# A nanobody against an actinomycete acyl-CoA thioesterase

The target was an acyl-CoA thioesterase from Actinomycetes, possibly a single domain of it. The site was a patch of strands flanked by loops and the C-terminal tail. All structures and effects on binding described here were computational predictions, not measurements.

Target sequence: MAFEAQIPMRWGDMDTYGHINNAVFVTYLEQARVAAFASRPTDQTGNRMLSSGIVVVEHTIRYRRQVPFSSTPLRAVLWIGEVKSASYTTHYELWNDSAQPPELAATASTILAPINFETGRPRRLTPEEREYLLSFTAPEGSD

Starting nanobody: EVQLVESGGGVVQPGGSLRLSCVASRIDFDEEYFAWYRQTPGNQRDWLATISAFNTRDYADSVKGRFTVSRDNAKNTVYLQMNSLRPEDTALYYCRDQLEDYWGQGTLVTVSS

Predicted complex (target, then binder):
């Protein structure tokens, strides 16, 4: 099931043109991931899954509509796409709910890779981590 | 040139159901998001529902729970399933490519006893 989060805009997020700065969208993606994975389970040793080092490999962001500042948060819709042995992809839609009707502000994807904290080298996802990530399925009704 | 063609309108009794279709051509359908609107004479078009390329759906309060928007990318088609129809749902129904701002010609729905 896709995850939804409300991402507050800050007045300081605006550029001089009165719209949310395009670079700030990267921070909104991070906030969405933090919200989605806040409930990640612990393993048998009491450590939270995906906590020992996750690096961002790549962001791709497509801007669809400029977003003026609003006290209405952006609505992030987040799901997991491909889960490989040593990486996974997070997908997002960012919606401007202050518009009537709501407008799609951006779509995005992030490639993430777990690392071994001690060595800094890539590591494989565990079966439990894979199962958890796969629980974040795309919105219902596609193809 | 983009074409959006609505169909499935007709006359139905209150409490009945209809399914509207919107077939899109000459568009990158998989990348676009679509909306349904309706219009009564002398009024602005009212937004009803939106569906994103990834099936995120939004509804106006007036139709939430009664109408369902869906899409079939293999057929380049957007659907509006309308249940529990009321006389006030009588209108000309349009689909819209909301990103590129293209509209269909509309299909008429009449709900009368």
């Amino acid at each position: 099931m896709a995850f939804e989060a409300q991402i507050p805009m800050r007045w300081g997020d605006m550029d001089t043109y009165g719209h949310i700065n395009n670079a700030v969208f990267v921070t909104y993606l991070e906030q969405a991931r933090v919200a989605a994975f806040a409930s990640r389970p612990t393993d048998q040793t009491g450590n939270r899954m995906l906590s020992s080092g996750i690096v961002v490999v790549e962001h791709t962001i497509r801007y669809r509509r400029q977003v003026p500042f609003s006290s209405t948060p952006l609505r992030a819709v987040l799901w997991i796409g491909e889960v490989k042995s040593a990486s996974y992809t997070t997908h997002y839609e960012l919606w401007n709910d202050s518009a009537q009707p709501p407008e799609l502000a951006a779509t995005a994807s992030t490639i993430l890779a777990p690392i071994n904290f001690e060595t800094g080298r890539p590591r494989r996802l565990t079966p439990e981590e894979r199962e958890y990530l796969l629980s974040f399925t795309a919105p219902e009704g596609s193809d | 040139e983009v074409q959006l063609v609505e169909s499935g309108g007709g006359v139905v009794q209150p409490g009945g159901s209809l399914r509207l279709s919107c077939v899109a051509s000459r568009i990158d359908f998989d990348e676009e998001y679509f909306a349904w609107y309706r219009q009564t004479p002398g009024n602005q078009r009212d937004w009803l529902a939106t569906i994103s390329a990834f099936n995120t759906r939004d509804y106006a309060d007036s139709v939430k729970g009664r109408f369902t928007v869906s899409r079939d990318n293999a057929k380049n088609t957007v659907y509006l399933q309308m249940n529990s129809l009321r006389p006030e749902d009588t209108a000309l129904y349009y689909c819209r490519d909301q990103l590129e701002d293209y509209w269909g010609q509309g299909t008429l729905v009449t709900v009368s006893s």

Residues are numbered sequentially along each chain, not by an antibody scheme. In the starting model, the binder's CDR2 lay across target W79, E93 and W95, while CDR1 reached target R62, R64, W95 and L104, and CDR3 met target R64 and R65. Each mutant was made from the baseline, meaning the best design up to that point.

## 1. S52N

Binder S52, in CDR2, hydrogen-bonded to target E93 and packed against W95. Swapping in S52N was predicted to leave a far weaker binder. No reliable pose emerged. Asparagine can also donate hydrogen bonds, but its larger amide may not have fitted between these two residues.

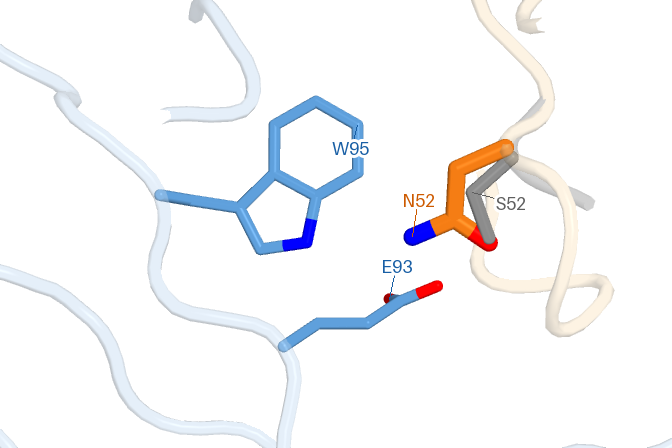
S52N is overlaid on the baseline pose beside target E93 and W95, with the old side chain gray, the new one orange and target residues blue. Here and below, any dashes link polar atoms that lie close in one sampled model; the text counts only contacts that most of the models share.

## 2. Y33W and F54Q

Binder Y33, in CDR1, rested on target W95 and L104, and F54, in CDR2, on target W79 and E93. With Y33W and F54Q together, predicted binding dropped steeply. The model could not place the binder with confidence. One substitution enlarged a ring and the other removed one, and either could have spoiled the fit.

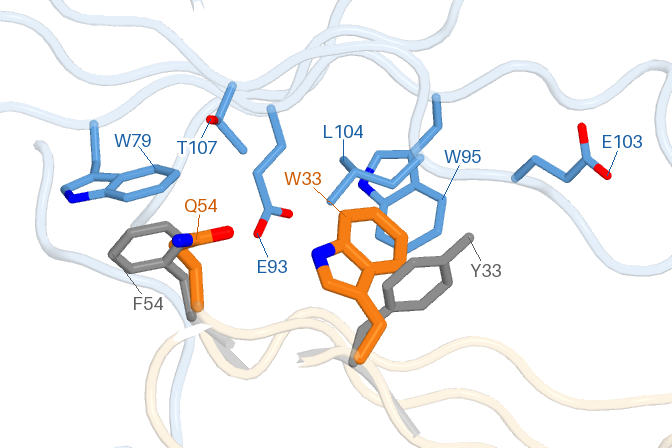
Y33W and F54Q are overlaid on the baseline pose near target W79, E93, W95 and L104.

## 3. Y33H

This mutant changed only binder Y33, the ring against target W95 and L104. It seemed that Y33H left predicted affinity much lower. There was no dependable pose to inspect, but histidine is smaller and more polar than tyrosine and probably covered this hydrophobic pair poorly.

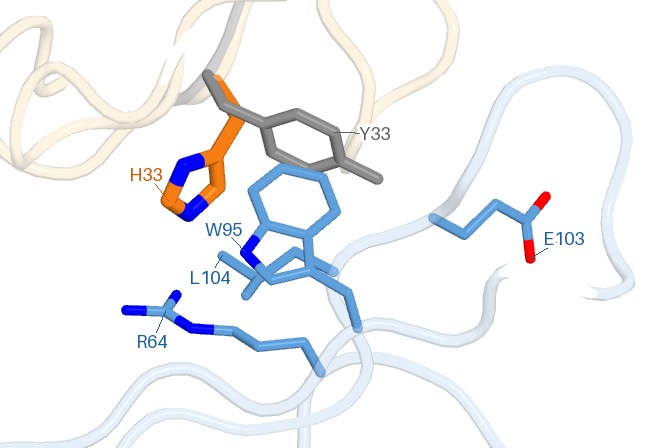
Y33H is shown with target R64, W95, E103 and L104.

## 4. T56S and L99K

Binder T56, in CDR2, hydrogen-bonded to target E93 and packed on W95. L99, in CDR3, lay against target R64 and made a backbone hydrogen bond to R65. Introducing T56S and L99K sharply lowered predicted affinity, and the pose became uncertain. Serine lacks a methyl group that may have rested on W95, while lysine brought positive charge toward two arginines. The two effects could not be separated.

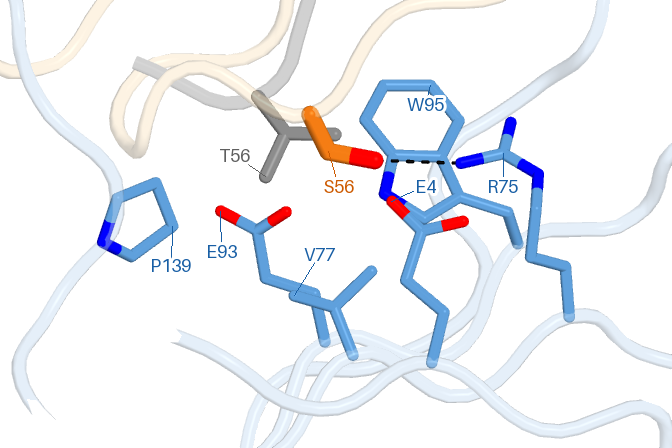
T56S is shown with target R75, V77, E93 and W95.

## 5. Y33R

Here an arginine replaced binder Y33, which packed against target W95 and L104. The Y33R mutant's predicted affinity sank far below the baseline, with no convincing binding mode. Arginine can stack on tryptophan, but a flexible, charged chain was apparently a poor stand-in for the tyrosine ring.

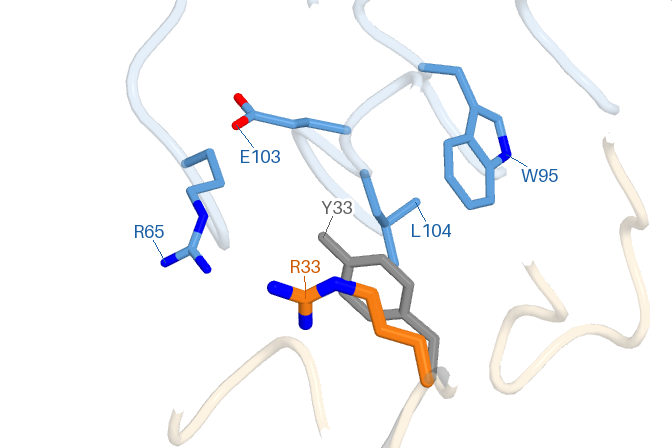
Y33R is overlaid on the baseline pose near target R65, W95, E103 and L104.

## 6. N55V

Binder N55, in CDR2, touched G141 in the target's tail. After N55V, predicted affinity improved, and this mutant became the baseline.

V55 packed against target V77 and W79, and its backbone hydrogen-bonded to E93. Elsewhere on the binder, T56 gained a hydrogen bond to target W95, E31 gained a backbone hydrogen bond to R64, and framework S70 met D143, while W47 lost contact with P102. A small hydrophobic side chain probably suited the V77 and W79 surface better than an amide, helping CDR2 settle onto the strands.

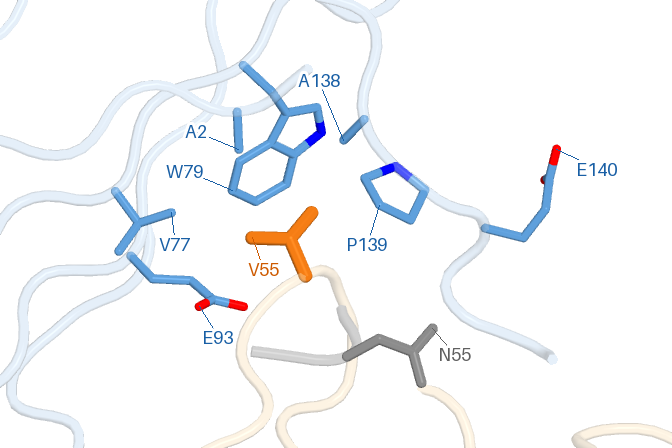
N55V is shown with target V77, W79, E93 and E140.

## 7. R57L

In the new baseline, binder R57 of CDR2 hydrogen-bonded to the backbone of target G141 and formed a salt bridge with D143. Swapping in R57L was expected to leave a much weaker binder. No trustworthy complex was modelled. Leucine can make neither interaction, so the loss of a tether to the acidic tail was a likely cause.

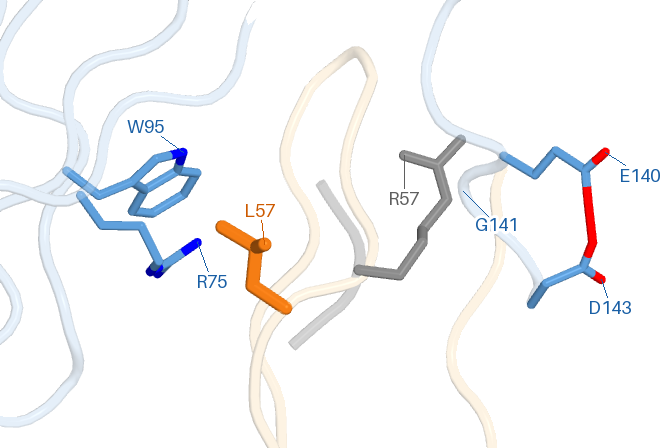
R57L is shown with target E140, G141 and D143.

## 8. T50D

Binder T50, in CDR2, packed against target W95. Given T50D, computed binding fell heavily, and the binder had no well-defined position. A carboxylate pressed against an indole would shed water with little in return, which may explain the result.

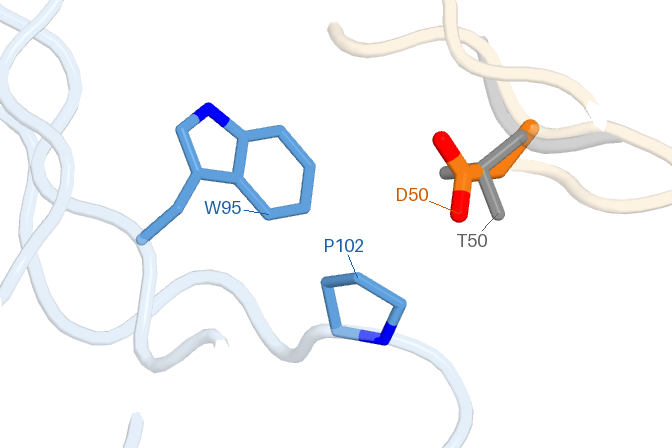
T50D is overlaid on the baseline pose beside target W95 and P102.

## 9. T56R and R57L

Binder T56 hydrogen-bonded to target E93 and W95 and packed on the latter, while R57 held G141 and D143. T56R with R57L appeared to leave modelled affinity far lower, without a credible pose. Arginine may have crowded the threonine's site, but R57L had been very damaging alone, so this mutant revealed little about position 56.

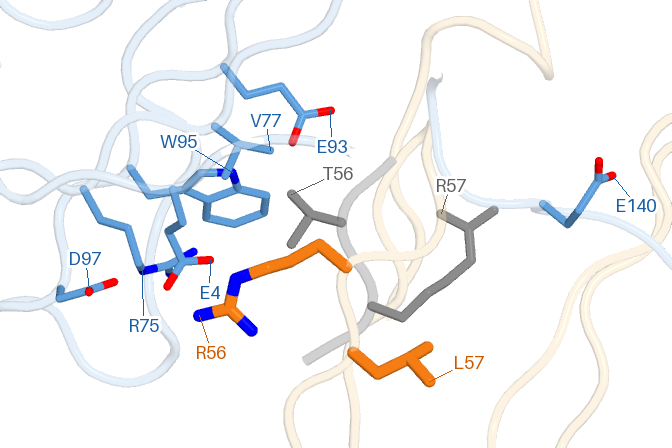
T56R and R57L are shown with target R75, E93, W95 and E140.

## 10. E32A and A53P

Binder E32, in CDR1, only grazed target R64, and A53, in CDR2, only brushed target G141. Introducing E32A and A53P raised predicted affinity, and both were carried into the baseline.

A32 made no consistent contact, whereas P53 packed on target L104 and formed a main-chain hydrogen bond with G141. Binder E31 packed against target R62 and made a salt bridge with R64, and the F54 backbone bonded to E93, although V55 lost V77. Proline may have stiffened CDR2 while adding hydrophobic contact, but neither substitution was tested alone.

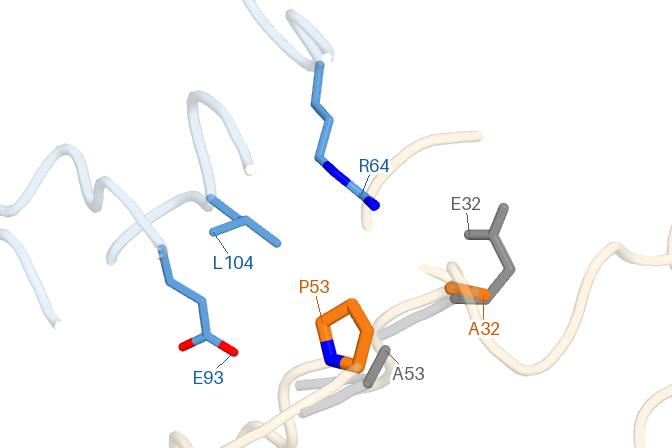
E32A and A53P are shown with target R64, E93 and L104.

## 11. L99Q

By now binder L99 held the target only through a backbone hydrogen bond to R65. The L99Q mutant's predicted affinity rose above the baseline, which it then replaced.

Q99 kept that bond and added one from its side chain to the backbone of target R64. Binder Q98 traded its bond to R65 for one to the backbone of P102, and P53 lost its bond to G141. A neutral amide probably made better use of this polar edge than a leucine with little to pack against.

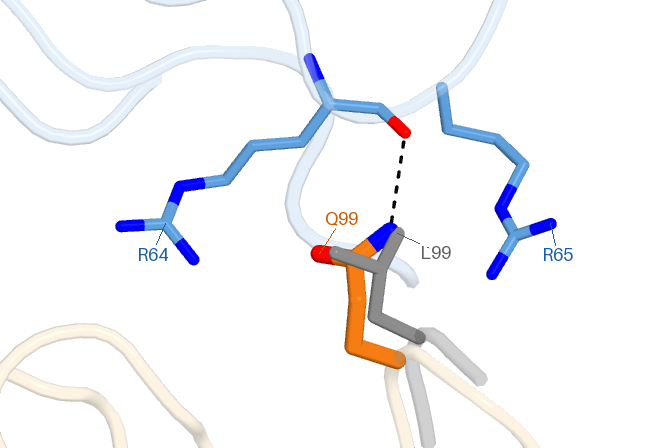
L99Q is shown with target R64 and R65.

## 12. P53D

Binder P53 rested against target L104. After P53D, predicted affinity was reduced.

D53 formed a salt bridge with target R64, and binder Q99 made further contacts with that arginine, but E31 lost its own bridge to it. One ion pair thus seemed merely to replace another, at the cost of the L104 packing and perhaps some loop rigidity.

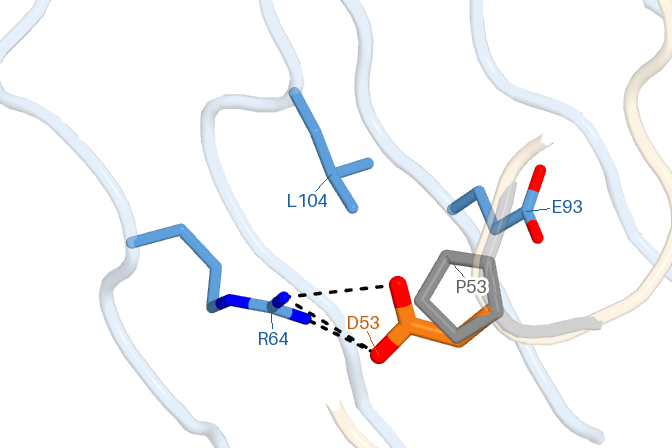
P53D is shown with target R64, E93 and L104.

## 13. F54L

Binder F54 packed against target W79, E93 and T107, and its backbone hydrogen-bonded to E93 and G141. Swapping in F54L was predicted to give a weaker binder.

L54 retained the W79 and E93 contacts but lost T107 and the bond to G141. Hydrophobicity alone seemed insufficient, and the reach of a flat ring was probably needed to span this surface.

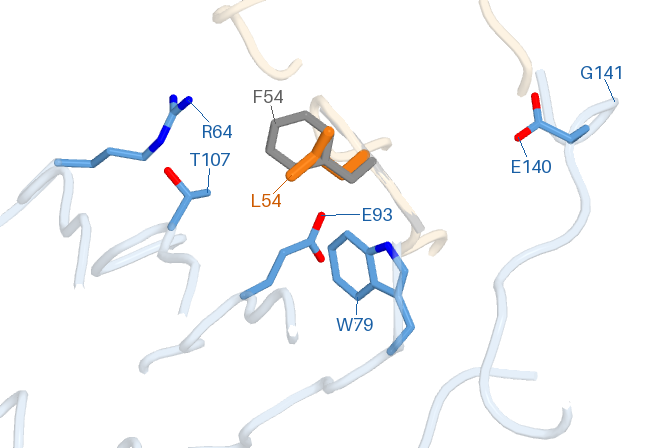
F54L is shown with target W79, E93, T107 and G141.

## 14. S52R

Binder S52 still hydrogen-bonded to target E93 and lay against W95. Given S52R, predicted binding dropped greatly, and no reliable pose remained. Arginine might in principle pair with the glutamate, but, as with asparagine, there was probably too little room.

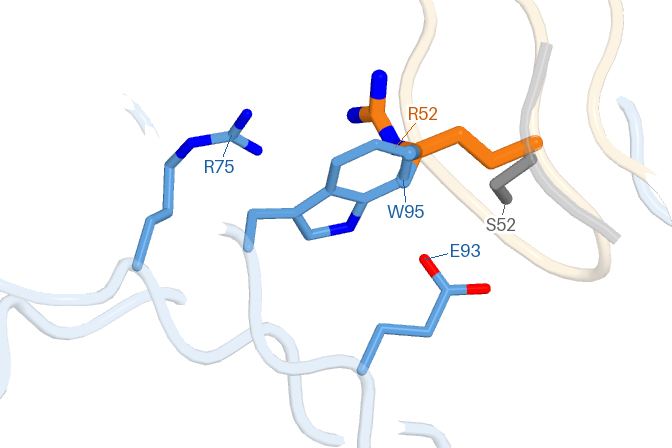
S52R is shown with target R75, E93 and W95.

## 15. F54Y

This substitution added a hydroxyl to binder F54, the ring lying on target W79, E93 and T107. F54Y seemed to leave predicted affinity about where it was, and the baseline was kept.

Y54 reproduced all the phenylalanine's contacts, and binder Q99 picked up packing on target R64. The ring apparently did the work, with the hydroxyl tolerated but finding no partner.

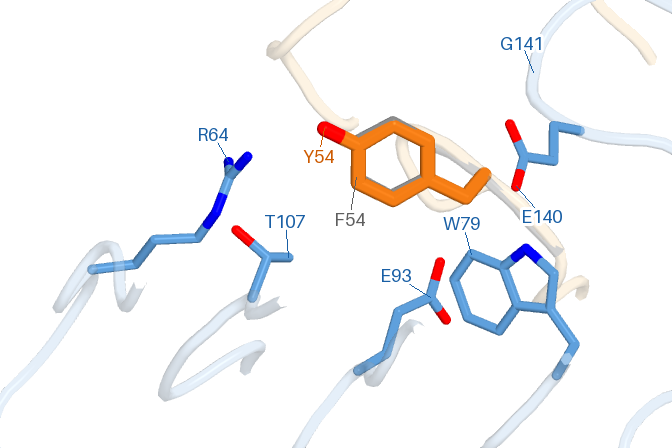
F54Y is shown with target W79, E93, T107 and G141.

## 16. D28V

Binder D28, in CDR1, made only glancing contact with target R62. Introducing D28V kept predicted affinity roughly level, so the baseline stood.

V28 had no lasting contact, which suggested a peripheral position. Binder E31 lost its salt bridge with target R64, so that bridge may not have been essential.

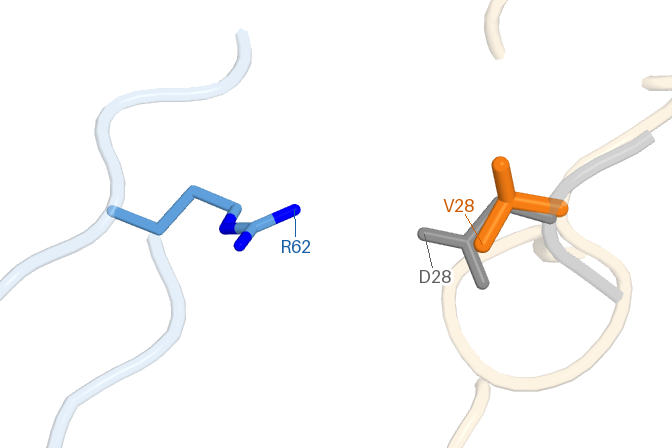
D28V is shown with target R62.

## 17. Y33I

Binder Y33 packed on target W95 and L104, and in this baseline also hydrogen-bonded to the L104 backbone. The Y33I mutant's predicted affinity fell below the baseline.

I33 kept the L104 packing but lost W95 and the hydrogen bond. It fared less badly than histidine or arginine had in the starting design, plausibly because it preserved some hydrophobic contact.

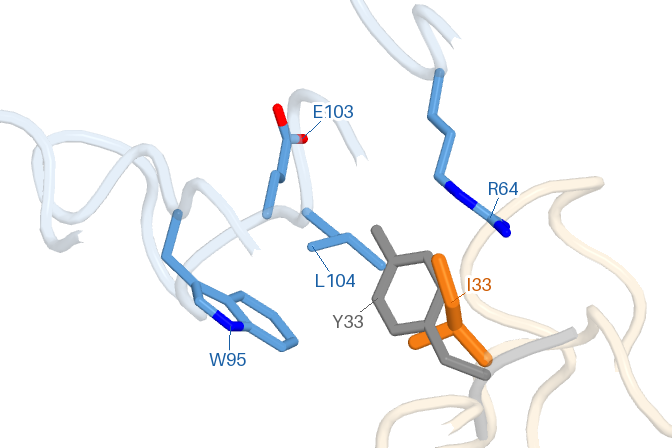
Y33I is shown with target R64, W95, E103 and L104.

## 18. S52F and R57Y

Binder S52 touched target E93 and W95, and R57 bound G141 and D143. After S52F and R57Y, predicted affinity was greatly reduced, and the complex could not be modelled with confidence. Crowding at position 52 and loss of charge at 57 both fitted earlier mutants, but their shares could not be separated.

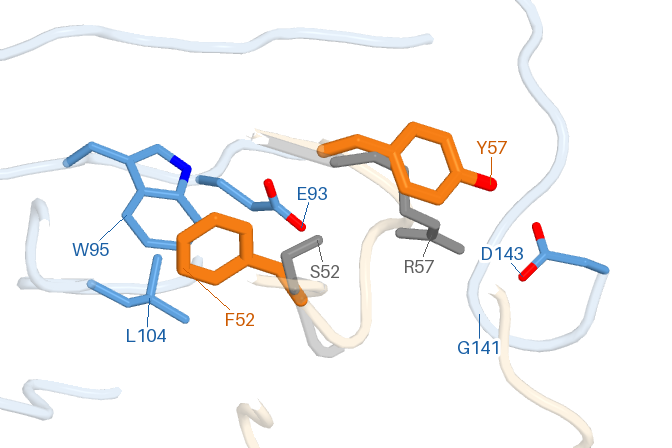
S52F and R57Y are overlaid on the baseline pose near target E93, W95, G141 and D143.

## The final design

The best design was mutant 11, carrying E32A, A53P, N55V and L99Q. It was predicted to bind far better than the starting nanobody, with a confidently modelled interface.

Final sequence: EVQLVESGGGVVQPGGSLRLSCVASRIDFDEAYFAWYRQTPGNQRDWLATISPFVTRDYADSVKGRFTVSRDNAKNTVYLQMNSLRPEDTALYYCRDQQEDYWGQGTLVTVSS

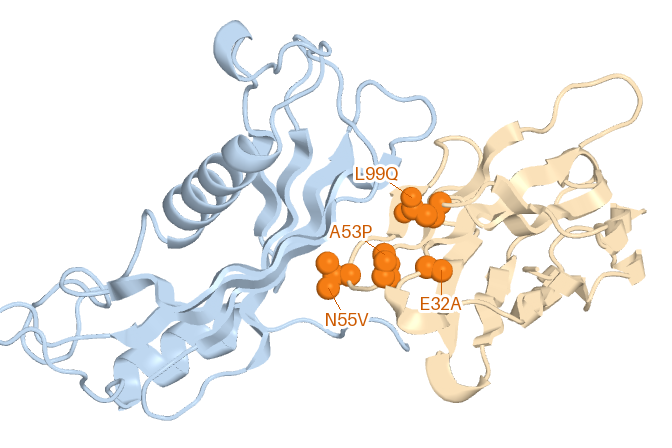
The final complex is shown with the target pale blue, the binder pale orange and the side chains that differ from the start as orange spheres.

## What this target wants

The predictions favored a close fit around target E93 and W95, supplied by small, neutral hydroxyl residues: binder T50, S52 and T56. Around that core they favored tyrosine at binder 33 for target W95 and L104, phenylalanine or tyrosine at 54 for W79 and T107, and valine at 55 for W79. Proline at 53, introduced alongside alanine at 32, added packing on L104.

At the edges, the models favored arginine at binder 57 for the acidic tail and glutamine at 99 for the backbone of target R64 and R65. Binder E31 and D58 paired with target arginines, and framework S70, R71 and N73 met the tail, though none of these was varied.

The predictions argued against enlarging binder 52, placing aspartate at 50 or 53, replacing Y33, removing the ring at 54 or giving up the charge at 57. A new salt bridge was not enough when it displaced another and cost hydrophobic packing.